A binder for the bacterial small ribosomal subunit protein bS6 faces a chemically mixed site. Its β-strands display aromatic and aliphatic side chains, which favor burial, beside charged ones, which need water or a polar partner. The binder here is a nanobody, and every effect on binding described below is predicted by computation, not measured.

Target sequence: MKKYELMTIAKITLGEDGARALSNSIKDLISSTKGKVLNSDFWGKRKFAYEINHNQEGFYEVIDFEIEADAVATLKNQLNLQDGLVRYLISATK

Starting nanobody: DVQLVESGGGLVQPGGSLRLSCAASESISGFITMAWYRQGPGEQRELVAVILVEVLTDYADSVKGRFTISRDNAKNMVYLLMSNLRPEDTAVYYCNRYRGGPWGQGTQVTVSS

The predicted pose of the binder on its target:
Amino acid sequence: MKKYELMTIAKITLGEDGARALSNSIKDLISSTKGKVLNSDFWGKRKFAYEINHNQEGFYEVIDFEIEADAVATLKNQLNLQDGLVRYLISATK
Amino acid sequence: DVQLVESGGGLVQPGGSLRLSCAASESISGFITMAWYRQGPGEQRELVAVILVEVLTDYADSVKGRFTISRDNAKNMVYLLMSNLRPEDTAVYYCNRYRGGPWGQGTQVTVSS
Repeated sequence: MKKYELMTIAKITLGEDGARALSNSIKDLISSTKGKVLNSDFWGKRKFAYEINHNQEGFYEVIDFEIEADAVATLKNQLNLQDGLVRYLISATK
Repeated sequence: DVQLVESGGGLVQPGGSLRLSCAASESISGFITMAWYRQGPGEQRELVAVILVEVLTDYADSVKGRFTISRDNAKNMVYLLMSNLRPEDTAVYYCNRYRGGPWGQGTQVTVSS
């Protein structure tokens, strides 16, 4: 398995509770694609200095996880289906 | 693995300022997180500051308002600007990815009159 960082931005309209529910769903997606969540840090509501898809605010989280490199595409496909997720970034860690 | 080399430490008087630098051997533009840690004499290493991408920062309560983390992806550098330094800020300072390793040698900051 290879290590990755995932940053997620949840819609501000979900509220904190909704963002935490989405966070749990995302962790479940990682597990269901045979990954393992190593750590997560919920940064809460934050505001960018610049606009992202017409949103300047959102709930931010950073998740450290392991997954087989060939499963990353499947995970991305599942993340793209999450309605409350404004944006995410995945970066391999060395 | 990425090599991280800390520099910029030294001896300063209380109330003084110092800018620490962290040079990476590879591009850090793909790293979502970078952080500074410190370890004082007889203490465990503690998180001081973290930067998410280039814009979102968080700090230990003990340094809020006095320290500023930043990164320059074009130069593969991470910085910690420390101001209004206190004797309790005396420590070896390390940079890394958030929850990363292995650790470099660090850079010693000593705040004493």

Numbering runs sequentially along each chain and follows no antibody scheme. Residues belong to the binder unless assigned to the target. Each trial mutates the template, the best design so far, and is compared with it.

## Trial 1: isoleucine and valine substitutions

I32V/L56I/R97I is predicted to be very harmful. In the starting design, I32 of CDR1 nestles among the target's E5, L6, M7, L89 and S91, L56 of CDR2 covers the target's W43, R46, F48 and Y60, and R97 of CDR3 rests against target T93. Shortening or reshaping these side chains may loosen the fit, but the variant cannot be placed reliably enough to tell.

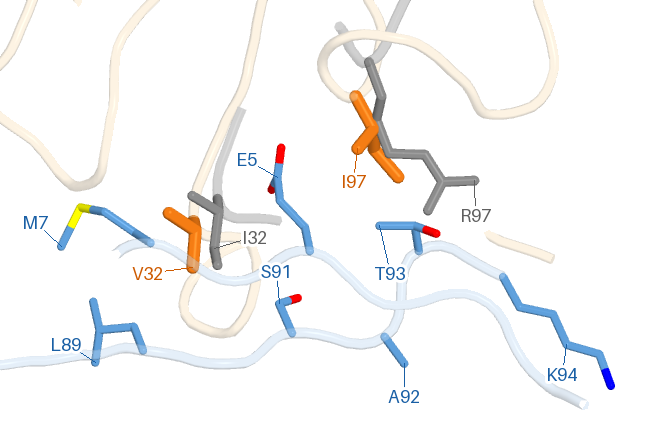
I32V and R97I near target E5, M7, L89 and T93, with old side chains gray, new ones orange and target residues blue. The close-ups each come from a single predicted structure, whose polar contacts are dashed; the text counts only contacts that most of the models share.

## Trial 2: positions 26, 33 and 55

E26S/T33E/V55L sends computed binding sharply down, and no dependable model of the complex emerges. E26 has no steady partner, while V55 touches target F48. T33 hydrogen-bonds to target E5, so a glutamate there plausibly sets two negative charges together.

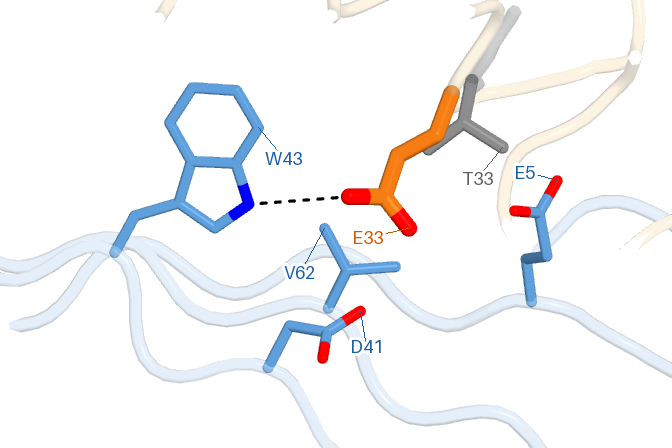
T33E with target E5, D41, W43 and V62.

## Trial 3: charged side chains in CDR2 and CDR3

D58E/R97F/R99D scores far below the template, its position on the target uncertain. It lengthens D58, which lies against target W43, and removes both CDR3 arginines. R99 forms a salt bridge with target D41, an attraction that aspartate would probably turn into repulsion.

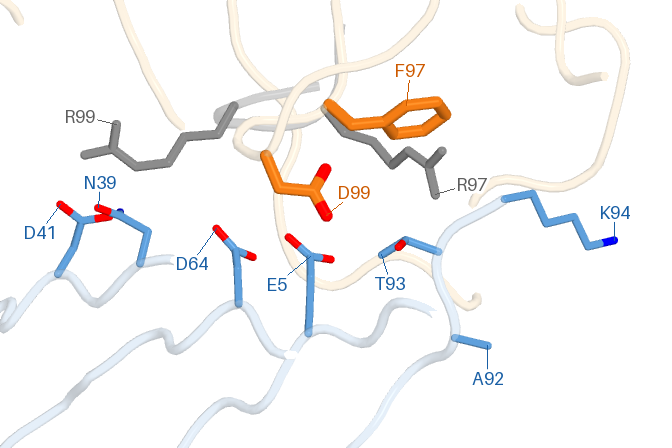
R99D and R97F, laid onto the earlier pose, with target N39, D41 and T93.

## Trial 4: one mutation in each loop

T33S/L52M/Y98K is predicted to be helpful and becomes the template. M52 keeps the leucine's contacts with target M7, W43 and V62 and adds target F48 and Y60, suggesting that a flexible chain suits this hydrophobic patch. S33 and K98 make only faint contact, giving up hydrogen bonds to target E5 and D41, respectively.

The binder also shifts. F31 now meets target T93, framework L47 meets target W43, and I32 exchanges target L89 for V62, while V55 leaves target F48 and L56 leaves target W43. No single mutation can be credited.

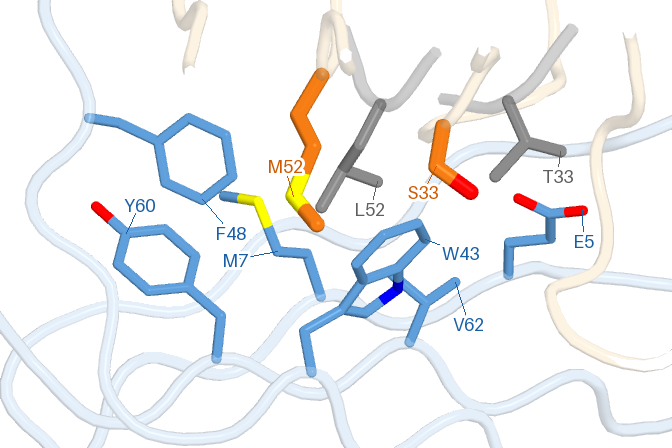
L52M and T33S among target E5, M7, W43, F48, Y60 and V62.

## Trial 5: positions 35, 58 and 98

With A35W/D58E/K98L, computed binding drops steeply and the binding mode is unresolved. A35 only grazes target W43, yet may lack room for tryptophan. Glutamate could disturb the salt bridge D58 now makes with target R46, and leucine removes a positive charge near target D41 and D64.

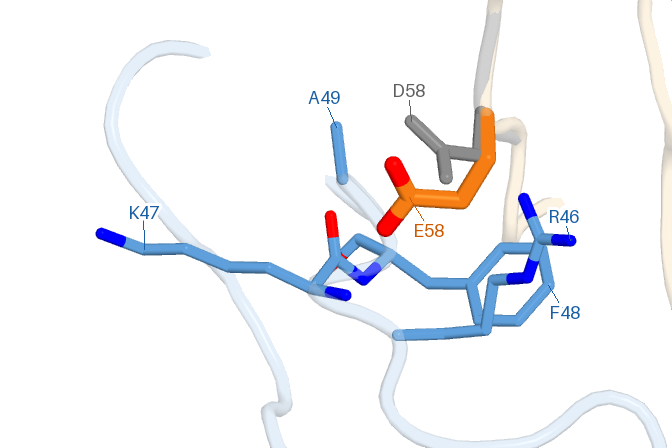
D58E, laid onto the earlier pose, beside target R46 and F48.

## Trial 6: positions 30, 55 and 98

G30Q/V55L/K98H is predicted to be strongly harmful, yielding no trustworthy complex. V55 and K98 contact the target only lightly, whereas the G30 backbone hydrogen-bonds to target S91. That bond may depend on a conformation easier for glycine than for glutamine.

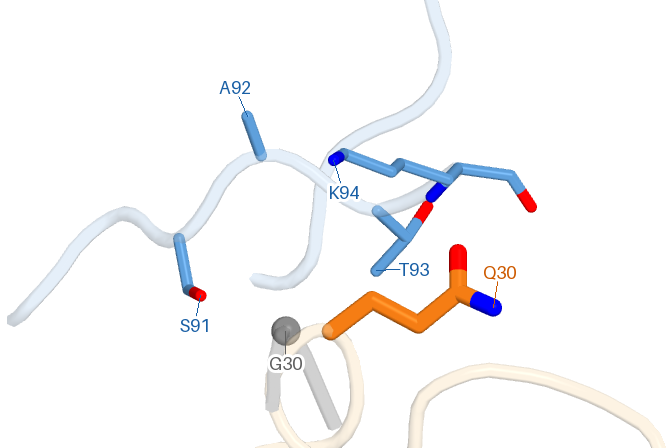
G30Q, laid onto the earlier pose, near target S91, A92 and T93.

## Trial 7: positions 32, 52 and 99

I32P/M52I/R99E falls far below the template in score and cannot be positioned with confidence. The backbones of I32 and R99 hydrogen-bond to target E5 and D41, respectively. Proline has no amide hydrogen to donate, glutamate brings like charge toward target D41, and branched isoleucine may not match the reach of M52.

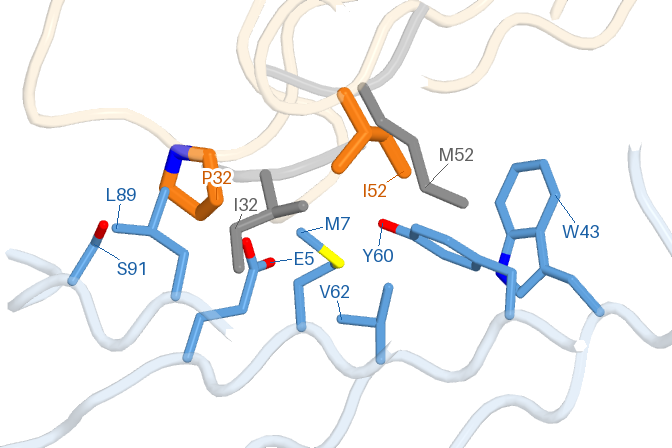
I32P and M52I with target E5, M7, W43, Y60 and V62.

## Trial 8: positions 26, 32 and 50

Computed binding goes far down for E26Q/I32V/V50T, which adopts a different pose. Q26 loses a glancing contact with target K94. V32 retains target E5 and M7 but loses L6 and V62, and its backbone bond moves from target E5 to S91. T50 abandons the target's W43 and F48, perhaps because a hydroxyl suits those rings less than valine's methyl does.

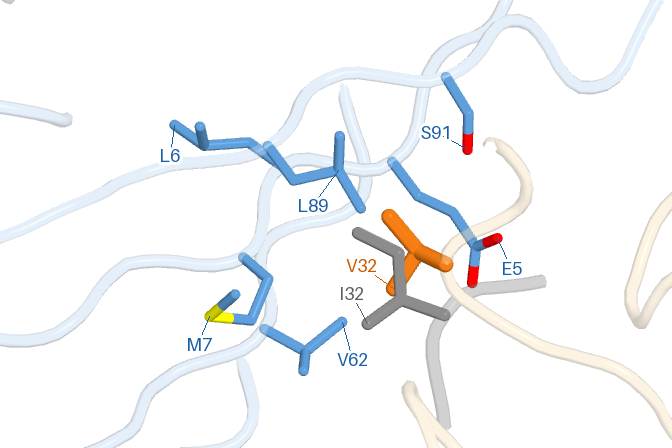
I32V among target E5, L6, M7, V62, L89 and S91.

## Trial 9: positions 31, 97 and 98

F31K/R97H/K98Y is predicted to be very harmful, despite new hydrogen bonds from K31 to the target's A92 backbone, H97 to target E5 and Y98 to target D41. These apparently cannot repay the losses. The salt bridges from R97 to target E5 and D64 disappear, and as the binder shifts, I32 loses its backbone bond to target E5.

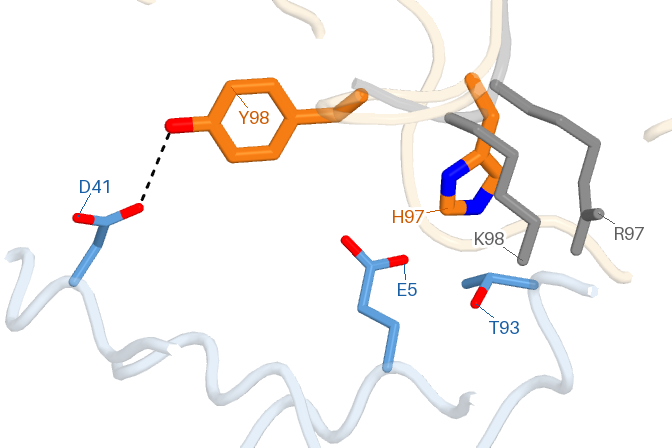
K98Y and R97H with target E5, D41 and T93, the old binder laid onto the new pose.

## Trial 10: side-chain size in CDR1

I32V/S33W/A35Y scores far below the template, with no credible arrangement on the target. S33 and A35 both just reach target W43. Large rings in their place could crowd the interface, while valine trims the well-embedded I32.

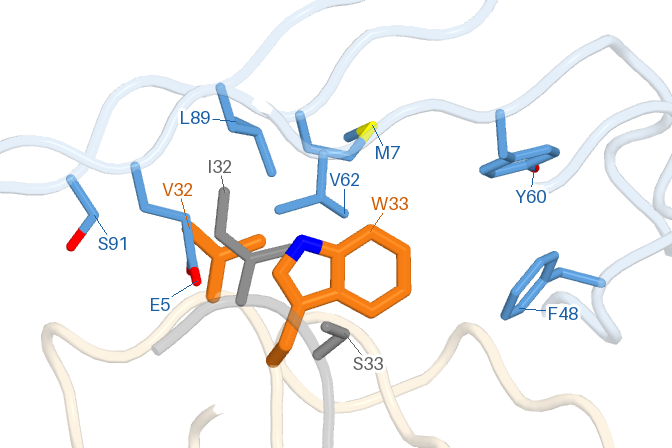
I32V and S33W near target E5, M7, F48, Y60 and V62.

## Trial 11: shorter side chains in CDR2

M52L/V53A/V55G lowers computed binding greatly and leaves the complex ill-defined. Leucine at 52 previously covered less of the target's aromatic patch. V53 only brushes target L89, as V55 does target A49 and Y50, so any cost of shrinking them may lie in loop shape.

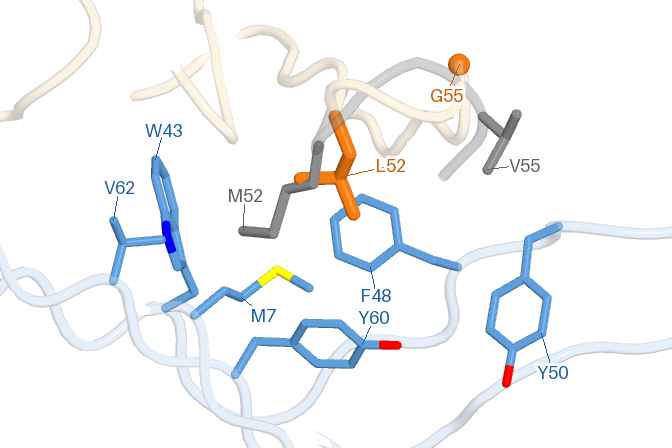
M52L and V55G with target M7, W43, F48, Y50 and Y60.

## Trial 12: positions 31, 32 and 56

F31N/I32V/L56M is predicted to do great harm, and its placement is unreliable. It removes the ring resting on target T93, shortens I32 and alters a leucine touching target M7, F48 and Y50. Every variant containing I32V has fared badly, though always with other mutations present.

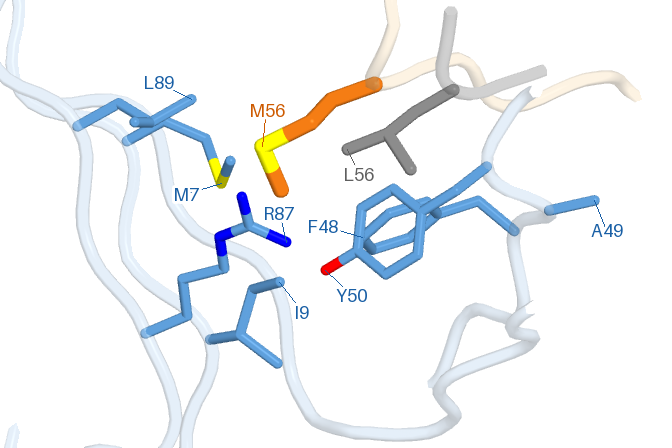
L56M near target M7, F48, A49 and Y50.

## Trial 13: polar groups at 31, 53 and 57

F31N/V53E/T57Q scores well below the template, a large drop with no settled binding mode. The F31 ring is lost again, and E53 would put a charge near the target's nonpolar L89. T57 hydrogen-bonds backbone to backbone with target A49, and threonine may hold that extended geometry better than glutamine.

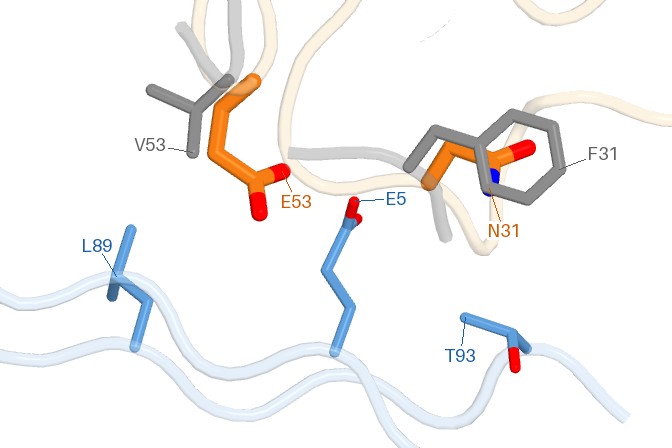
F31N and V53E with target E5, L89 and T93.

## Trial 14: positions 31, 57 and 99

For F31K/T57M/R99Y, computed binding plunges and the model gives no firm placement. Positions 31 and 57 again lose a ring and a β-branched side chain. R99 lies along target D41 and W43 and hydrogen-bonds to the target's F42 backbone, a space that a rigid tyrosine might fit poorly.

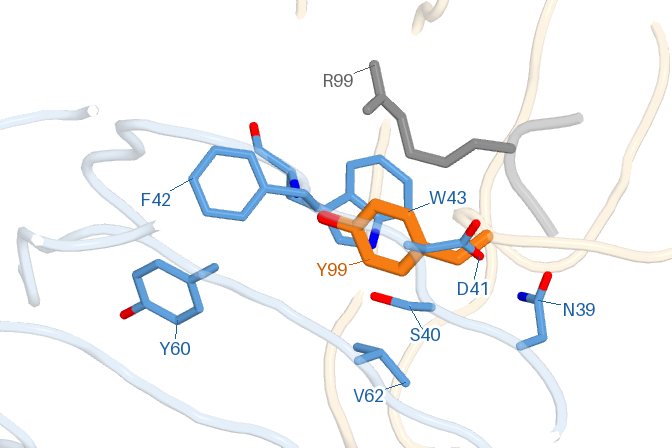
R99Y, laid onto the earlier pose, among target D41, F42 and W43.

## Trial 15: larger side chains at 32, 33 and 58

I32F/S33T/D58Y is predicted to be harmful, though less severely. F32 keeps the backbone bond to target E5 but trades target V62 for L89 and I90. T33 meets target W43, and Y58 replaces the salt bridge to target R46 with a hydrogen bond and nonpolar contact. M52 loses target V62 and L56 loses target M7, hinting that added bulk disturbs neighboring contacts.

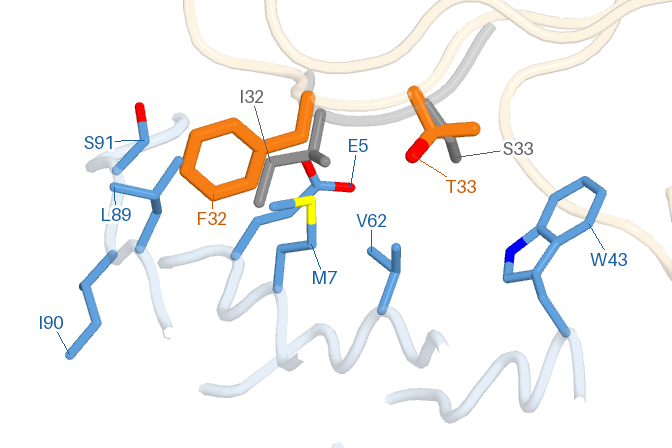
I32F and S33T with target E5, M7, W43, V62, L89 and I90.

## Trial 16: positions 26, 31 and 52

E26W/F31E/M52L drives computed binding far down, without a dependable structure. It removes an acid near target K94, puts a charge where F31 meets target T93, and restores leucine at 52. Any of these could contribute.

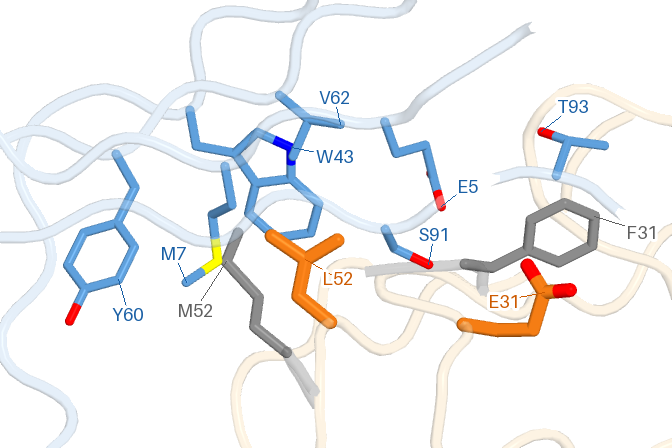
M52L and F31E near target M7, W43, Y60, V62 and T93.

## Trial 17: hydroxyl groups at 33, 54 and 98

S33T/E54Y/K98Y scores far below the template. Yet T33 and Y98 regain their original hydrogen bonds to target E5 and D41, and Y54 meets target F48 and Y50, where glutamate had no steady partner. The accompanying shift may be the cost: F31, I32 and L47 lose target T93, V62 and W43, respectively, undoing gains from trial 4.

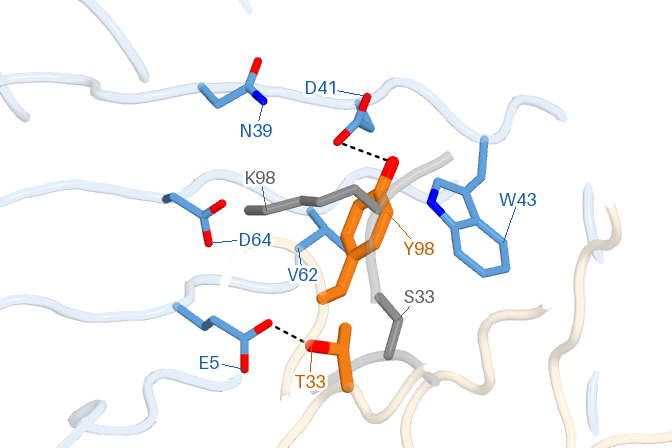
S33T and K98Y with target E5, D41, W43 and V62.

## Trial 18: positions 56, 58 and 99

L56M/D58F/R99L is predicted to be helpful, and the template takes on all three mutations. M56 exchanges target M7 for Y60 while keeping target F48 and Y50. F58 gives up the salt bridge but lies against target R46 and F48, as suits an aromatic ring.

L99 loses the bond to target F42 but preserves the backbone bond to target D41 and contact with target W43. It also removes a positive charge close to target R46. Better nonpolar coverage and less repulsion are plausible causes, though their shares cannot be separated.

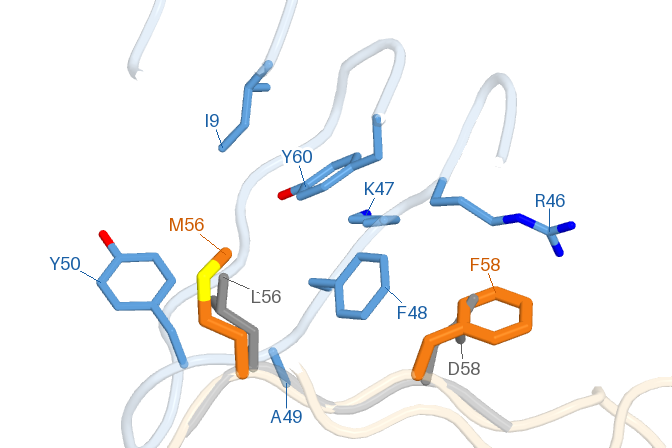
L56M and D58F beside target R46, F48, Y50 and Y60.

## Trial 19: positions 56 to 58

M56P/T57P/F58M is predicted to be highly harmful, with no reliable fit to the target. Consecutive prolines probably distort the stretch where T57 pairs with the target's A49 backbone, and the side chains covering target R46, F48, Y50 and Y60 are replaced as well.

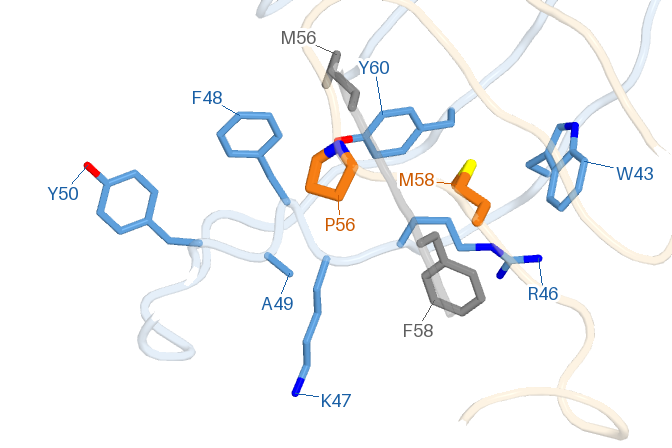
M56P and F58M with target R46, F48, A49, Y50 and Y60.

## What bS6 asks of a binder

The best design comes from trial 18 and carries T33S/L52M/L56M/D58F/Y98K/R99L. Its computed binding is far above that of the start, and its interface is modelled with confidence.

Final nanobody: DVQLVESGGGLVQPGGSLRLSCAASESISGFISMAWYRQGPGEQRELVAVIMVEVMTFYADSVKGRFTISRDNAKNMVYLLMSNLRPEDTAVYYCNRKLGGPWGQGTQVTVSS

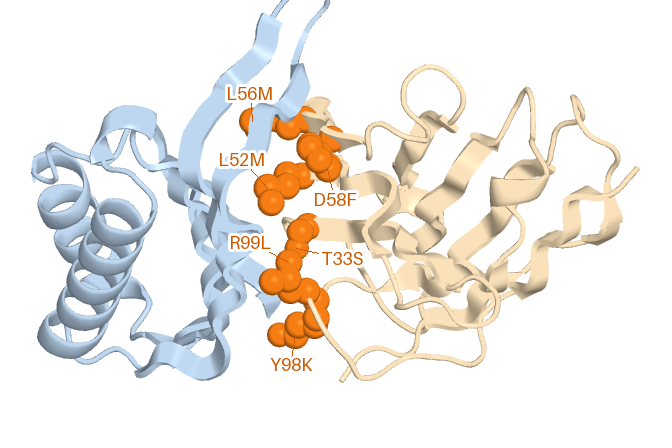
The final complex, with the target pale blue, the binder pale orange and side chains that differ from the start as orange spheres.

The predictions favor nonpolar coverage of the target's M7, W43, F48, Y50 and Y60. Flexible methionines at 52 and 56 provide it, together with L47, V50, F58 and L99. In CDR1, they favor isoleucine at 32 against target L6, M7 and V62, phenylalanine at 31 against target T93, and small residues at 33 and 35.

Backbone hydrogen bonds secure this surface, joining G30, I32, T57 and L99 to target S91, E5, A49 and D41, respectively. Complementary charges complete it: R97 pairs with target E5 and D64, K98 with target D64, and E26 with target K94.

Because mutations always come in groups, individual preferences remain inferences. The predictions argue against acids at 33 or 99, prolines in the backbone-bonded segments, extra bulk at 32, 33 or 35, and polar replacements for F31 or V50. New hydrogen bonds appear to be a poor exchange when they displace the nonpolar contacts.